Designing a nanobody against NosL

The target is the nitrous oxidase accessory protein NosL from Thermaceae.

Target sequence: MHRRTLILSLPFLLQALAAPRALRVGVEACPYCFMTILDARHAAQAVNPQGKAFSYDDPACLLDQLNGWGGPSLTAKEVYLADFAASTRTAPRWIPAEGAVLYHHPRIRTPMGSGLLAFASREALEGHLKERPERAGGRILTWVQALKEGEKRPWVPADILSPPKAP

Starting nanobody, numbered sequentially along the chain: ELQLVESGGGLVQAGGSLTVSCAASGFTLSDYVVGWSRQAPGKERELVAYIRTNGSTNYEDTVKGRFTISRDNAKNTLYLQMNSLKPEDTAMYYCARNFPGRFGGPYWGQGTQVTVSG

Computed backbone of the complex, before any changes:
Amino acid sequence: MHRRTLILSLPFLLQALAAPRALRVGVEACPYCFMTILDARHAAQAVNPQGKAFSYDDPACLLDQLNGWGGPSLTAKEVYLADFAASTRTAPRWIPAEGAVLYHHPRIRTPMGSGLLAFASREALEGHLKERPERAGGRILTWVQALKEGEKRPWVPADILSPPKAP
Amino acid sequence: ELQLVESGGGLVQAGGSLTVSCAASGFTLSDYVVGWSRQAPGKERELVAYIRTNGSTNYEDTVKGRFTISRDNAKNTLYLQMNSLKPEDTAMYYCARNFPGRFGGPYWGQGTQVTVSG
């Protein structure tokens, strides 16, 4: 397929590839926690109204940034999550957050300790739990429910404004 | 170099008002959860108020309706307006910022003393 207009319209080519953007694993850093993104299976992406994409190493970092627990103010026009079942460590399979099935279990080790995984479907989650039955007993959430829970307490485990140690 | 410098403390009569300030340098204040805590003599430090990066605010119950936290992003400065002051508001007031994520901890300023007489 030859797109001669792509050569003459480099800005249009870049705009056509704006979202969801490929993740450069081992290169990009999460704008919330500042960690290099090393495992694409846990990744998230937000796209602002200007079409700029931001990559996260854990859905919790994006949830917490959107709820104002840290990082620059962000308005997300689009949100994508890596489908944990279909992604590899080096390549995310992006799904829209609106349709994602989130699963929370405190014993699941995730990059920022959230215990959150995202799946493209209930069937993908159930297949994962069949393979990893020790992860059973968690909670299923939508993206909207996870945002709402994050309003009161951040998903990334951290002391927000702990006092200094007593003398 | 990161710094938080509190100022504006002093002696005030009960029922009076006072505003304390916290000038931040070395980082952009609006990128962090920032807030005020206080420590009275012989007591543990308690969180008073904080403002999140999206502008939402939270207050400890005993100060709700009397205290207002605000942020001036152009001056990189955090404020606490304290009205209807009571003797039990007497404390050293500290500003702090969080560290987003699970590494590190909050950074605190040196404090400014507020003393409410009467």

All structures and outcomes here are computed predictions, and none has been measured.

The first mutant has lysine in place of Arg52, in the nanobody's CDR2. It scores far above the starting design and becomes the incumbent, the design on which further changes are made. Both side chains hydrogen-bond to the backbone of target Asn67 and Glu151 and rest against target Gly68 and Trp69. Lysine's compact charged tip may fit these backbone oxygens better, but the unchanged contacts do not explain the gain.

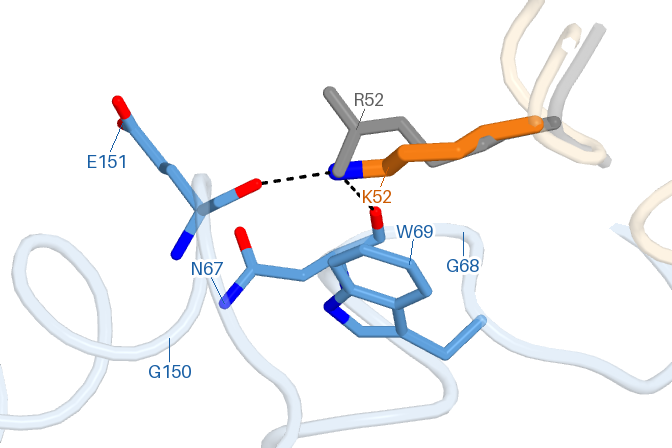
Lysine in place of Arg52 near target Asn67, Trp69 and Glu151, with the old side chain gray, the new one orange and the target blue. Throughout, dashed lines are the polar contacts of just the one model drawn; some don't hold up in repeat predictions, and the text doesn't count them.

Isoleucine in place of Asn98 and alanine in place of Pro100, both in CDR3, are together predicted to impair binding severely. In the incumbent, Asn98 touches target Ile160, and Pro100 lies against target Tyr32 and Gly70. The mutant cannot be placed reliably on the target. Losing either a polar amide or a rigid ring might unsettle the loop.

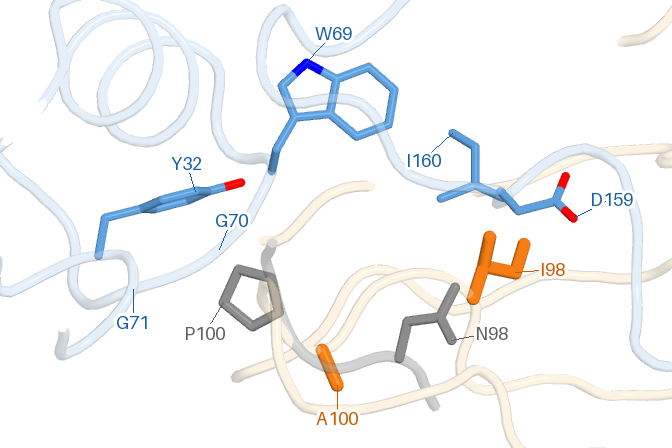
Isoleucine in place of Asn98 and alanine in place of Pro100, near target Tyr32, Gly70 and Ile160.

Leucine in place of Asn98, on its own, ranks far worse than the incumbent. Leucine still meets target Ile160, but the nanobody shifts and its Phe99 comes against target Trp69. The two side chains are similar in size, so asparagine's polarity or shape probably matters, even beside a hydrophobic neighbour.

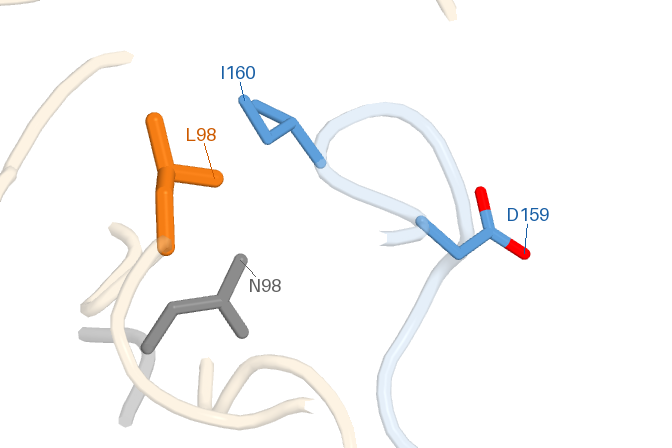
Leucine in place of Asn98, beside target Asp159 and Ile160.

Pairing arginine in place of Lys52 with leucine in place of Asn98 is predicted to be very damaging. No dependable complex emerges to show what becomes of the bonds to target Asn67 and Glu151 or the contact with target Ile160. Each of these residues has already proved the poorer choice separately.

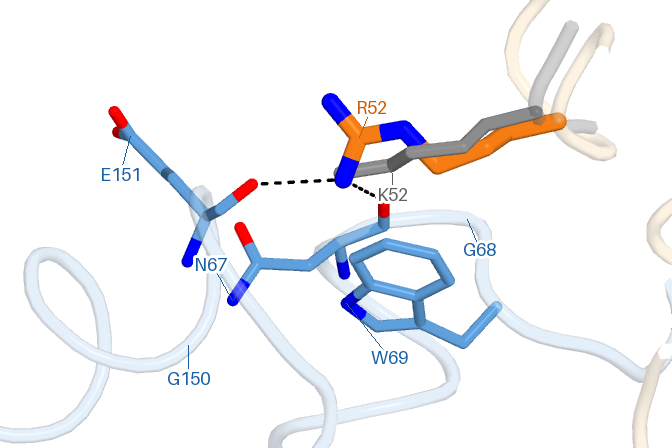
Arginine in place of Lys52, near target Asn67, Trp69 and Glu151.

With glutamine in place of Tyr50, in CDR2, the design scores far below the incumbent. Tyrosine lies against target Trp69, while the mutant's position is uncertain. A flexible amide is probably a poor substitute for a broad aromatic ring next to tryptophan.

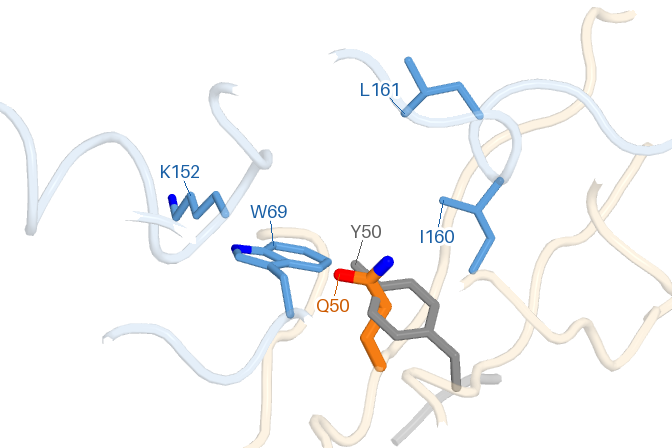
Glutamine in place of Tyr50, near target Trp69, Ile160 and Leu161.

Glutamine in place of Lys52 is predicted to impair binding greatly. Glutamine could in principle donate hydrogen bonds to target Asn67 and Glu151 as lysine does, yet the mutant finds no convincing fit. This suggests that the site also needs reach or positive charge.

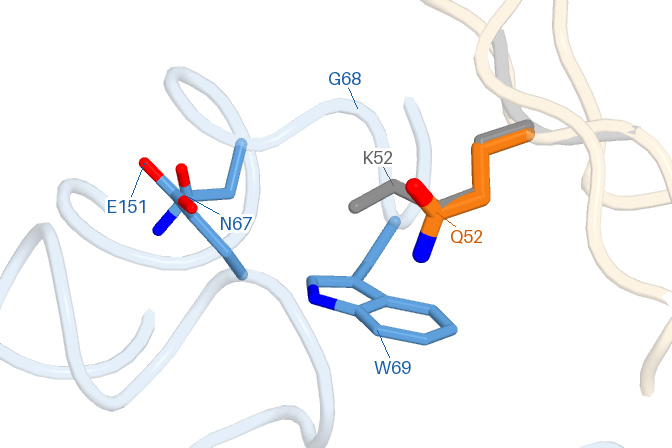
Glutamine in place of Lys52, laid onto the incumbent's pose beside target Asn67 and Glu151.

A mutant with proline in place of Val34, in CDR1, ranks far worse. Valine has no consistent contact with the target, yet without it the modelled complex becomes unreliable. The effect is probably indirect, since proline removes a backbone hydrogen-bond donor and may distort the strand that presents nanobody Val33 to target Trp69.

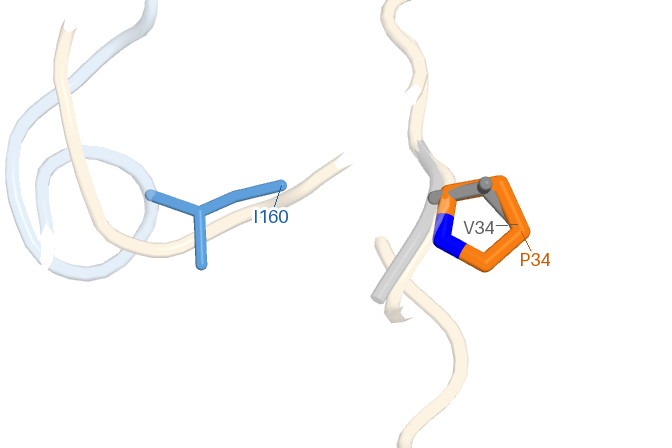
Proline in place of Val34, laid onto the incumbent's pose with target Ile160.

Leucine in place of Val33, in CDR1, comes with arginine in place of Phe99, in CDR3. The pair is predicted to improve binding, and both join Lys52 in the incumbent. Where valine touches target Trp69, leucine also reaches target Leu161. Arginine gives up phenylalanine's contact with target Phe34 and finds no steady partner, while framework Trp108 gains a contact with target Pro163. Fuller hydrophobic packing may help, but neither change can be credited alone.

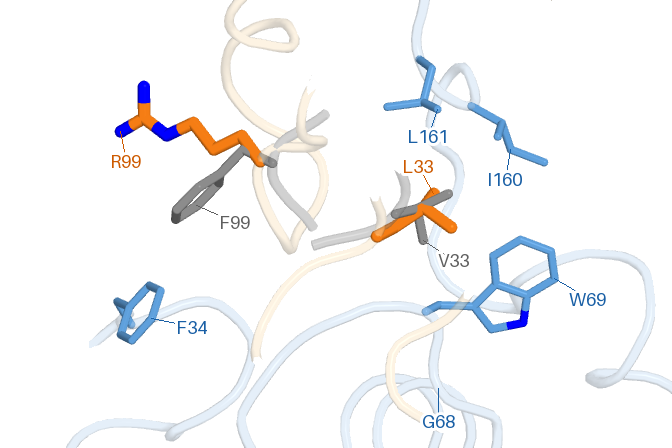
Leucine in place of Val33 and arginine in place of Phe99, with target Phe34, Trp69 and Leu161.

Leucine in place of Lys52, together with methionine in place of Gly101 in CDR3, scores far below the incumbent. The mutant has no trustworthy placement. Leucine's side chain cannot make lysine's hydrogen bonds, and methionine may crowd a spot where glycine only grazes target Tyr32, Cys33, Met112, Val156 and Ala158. Either could be responsible.

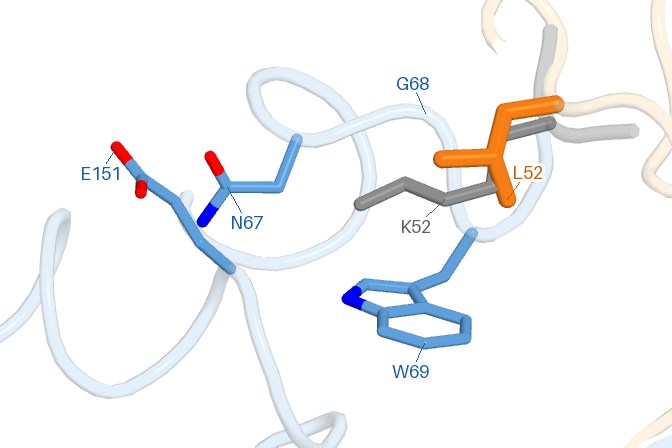
Leucine in place of Lys52, near target Asn67, Trp69 and Glu151.

Glycine in place of Lys52 is predicted to be highly damaging. It removes the side chain that bridges target Asn67 and Glu151, and the nanobody's position becomes doubtful. As with glutamine, the likely loss is a long, charged hydrogen-bond donor.

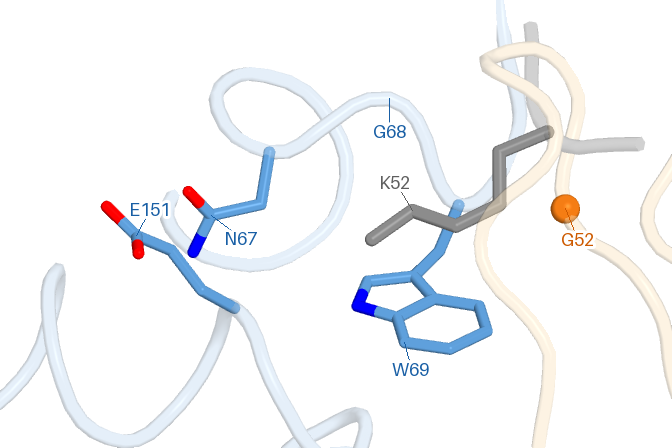
Glycine in place of Lys52, near target Asn67, Gly68 and Glu151.

The next mutant has tyrosine in place of Asp31, in CDR1, and leucine in place of Phe103, in CDR3. It ranks better and becomes the incumbent. Position 31 keeps its backbone hydrogen bond to target Gly71 and its contact with target Pro72, while position 103 lets go of target Met35. Nanobody Asn98 trades a contact with target Leu161 for a bond to the backbone of target Asp159. Nanobody Arg99 now bonds to the backbone of target Tyr32 and touches target Phe34. A resettled CDR3 may account for the gain, though the two changes are not separated.

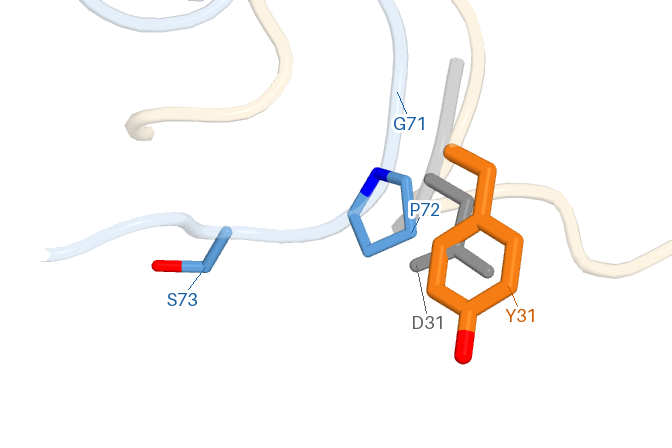
Tyrosine in place of Asp31, beside target Gly71, Pro72 and Ser73.

Aspartate in place of Tyr31, combined with leucine in place of Asn98, is predicted to impair binding sharply. Position 31 holds its contacts, but leucine loses the bond to target Asp159 and only brushes target Ile160. The nanobody shifts, parting its Leu33 from target Leu161 and its Arg99 from target Tyr32, and new contacts with target Cys33 and Pro164 do not compensate. Leu98 is the likelier cause, given its earlier effect alone.

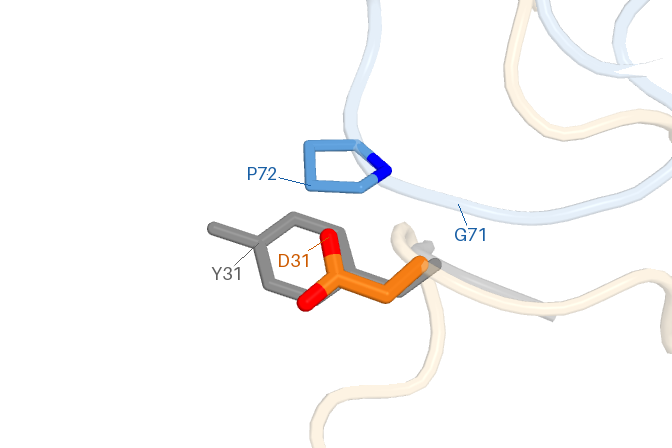
Aspartate in place of Tyr31, beside target Gly71 and Pro72.

With histidine in place of Tyr31 and isoleucine in place of Leu33, the design scores below the incumbent. Histidine keeps the backbone bond to target Gly71 and lies against both it and Pro72, and isoleucine still meets target Trp69 and Leu161. Nanobody Trp108 loses touch with target Leu161, but such similar contacts offer little explanation.

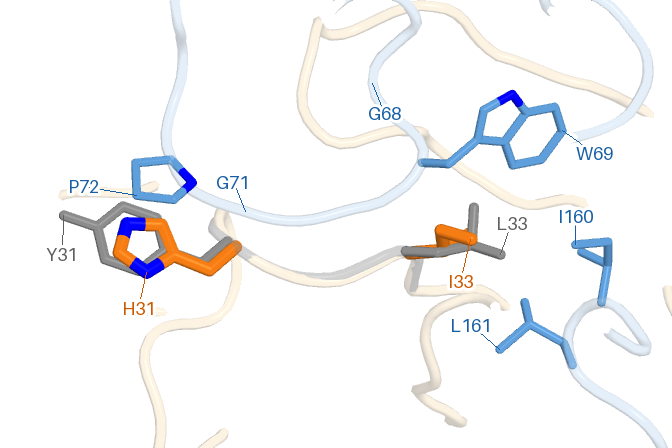
Histidine in place of Tyr31 and isoleucine in place of Leu33, with target Trp69, Gly71, Pro72 and Leu161.

Asparagine in place of Tyr31 and leucine in place of Pro100 are predicted to be tolerated, ranking about level with the incumbent, which stays. The bond to target Gly71 again survives. Proline's backbone bond to target Tyr32 and its contacts with target Trp69, Pro154 and Ala158 give way to leucine's contacts with target Tyr32, Phe34 and Gly70. Nanobody Asn98 and Arg99 lose their bonds to target Asp159 and Tyr32, a cost the new packing may offset.

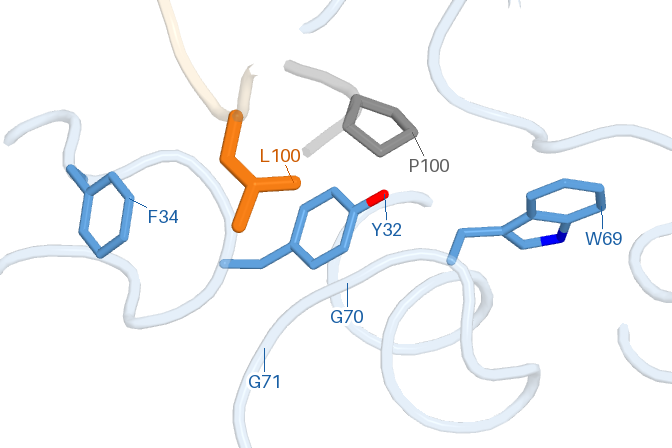
Leucine in place of Pro100 near target Tyr32, Phe34 and Gly70, with the incumbent laid onto the mutant's pose.

Proline in place of Gly101 ranks far worse. Glycine skims target Met112 and Val156 through Ala158, whereas proline sits against Ala158. Nanobody Asn98 moves its hydrogen bond from target Asp159 to Leu161, and nanobody Arg99 leaves target Tyr32. The loop may need glycine's small size or backbone freedom.

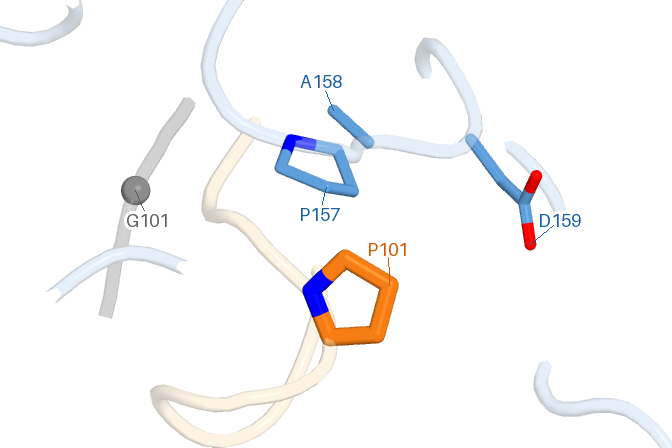
Proline in place of Gly101 near target Pro157, Ala158 and Asp159, with the incumbent laid onto the mutant's pose.

Valine in place of Leu33 is predicted to be advantageous and is carried forward. This restores the starting residue, which here touches target Trp69 and Leu161 just as leucine does. Nanobody Tyr50 gains a contact with target Leu161, and nanobody Pro100 replaces Arg99 against target Tyr32. Nanobody Asn98 switches its bond from the backbone of target Asp159 to that of Trp69. The smaller side chain may let its neighbours settle, which also cautions against crediting leucine for the earlier paired gain.

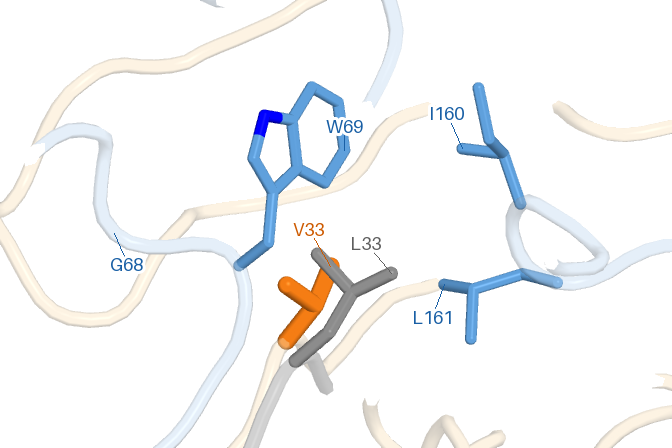
Valine in place of Leu33, near target Trp69, Ile160 and Leu161.

Serine in place of Val33 scores far below the incumbent. Valine touches both target Trp69 and Leu161, while the serine mutant has no well-defined position. A small polar group probably serves this hydrophobic patch poorly.

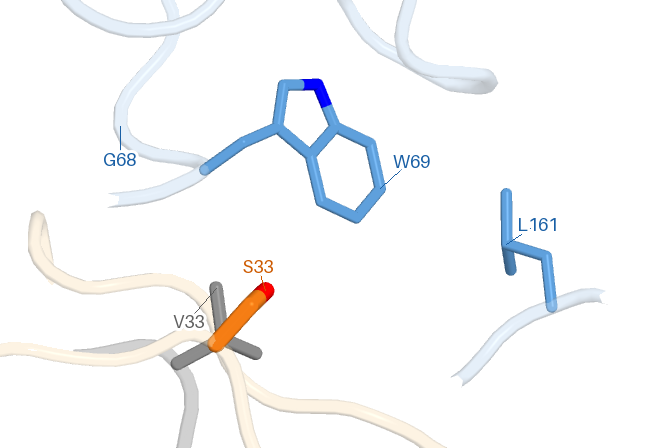
Serine in place of Val33, near target Gly68, Trp69 and Leu161.

The best design overall carries Tyr31, Lys52, Arg99 and Leu103. It ranks far better than the start, and its interface is predicted with confidence.

Its sequence: ELQLVESGGGLVQAGGSLTVSCAASGFTLSYYVVGWSRQAPGKERELVAYIKTNGSTNYEDTVKGRFTISRDNAKNTLYLQMNSLKPEDTAMYYCARNRPGRLGGPYWGQGTQVTVSG

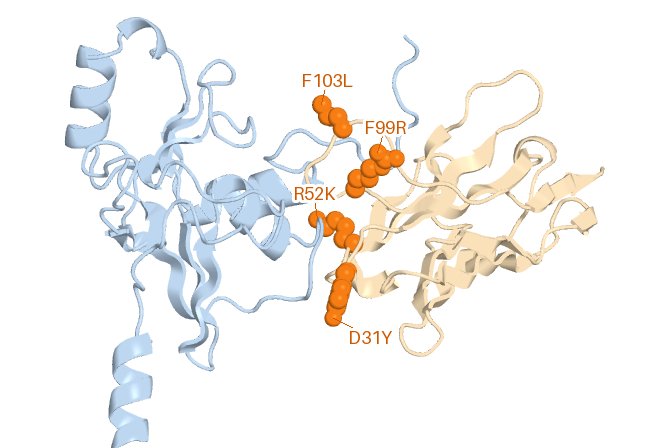
The whole final complex, with the target pale blue, the nanobody pale orange and the side chains that differ from the start as orange spheres.

The predictions favor a binder that hydrogen-bonds to the target's exposed backbone. Lysine is the best residue tried at nanobody position 52, bridging target Asn67 and Glu151, and asparagine is preferred at 98, where it bonds to target Trp69. Nanobody Thr53 and Asn54, never varied, add bonds to target Gly68 and Asn67, and the CDR3 backbone engages target Asp159. Position 31 bonds to target Gly71 through its own backbone with every side chain tried.

They also favor hydrophobic cover for target Trp69 and Leu161, from a compact valine at nanobody position 33 and an aromatic tyrosine at 50, with proline or perhaps leucine at 100 against target Tyr32. The changes to avoid in the nanobody are neutral residues at 52, leucine at 98, serine at 33, glutamine at 50, and proline at 34 or 101.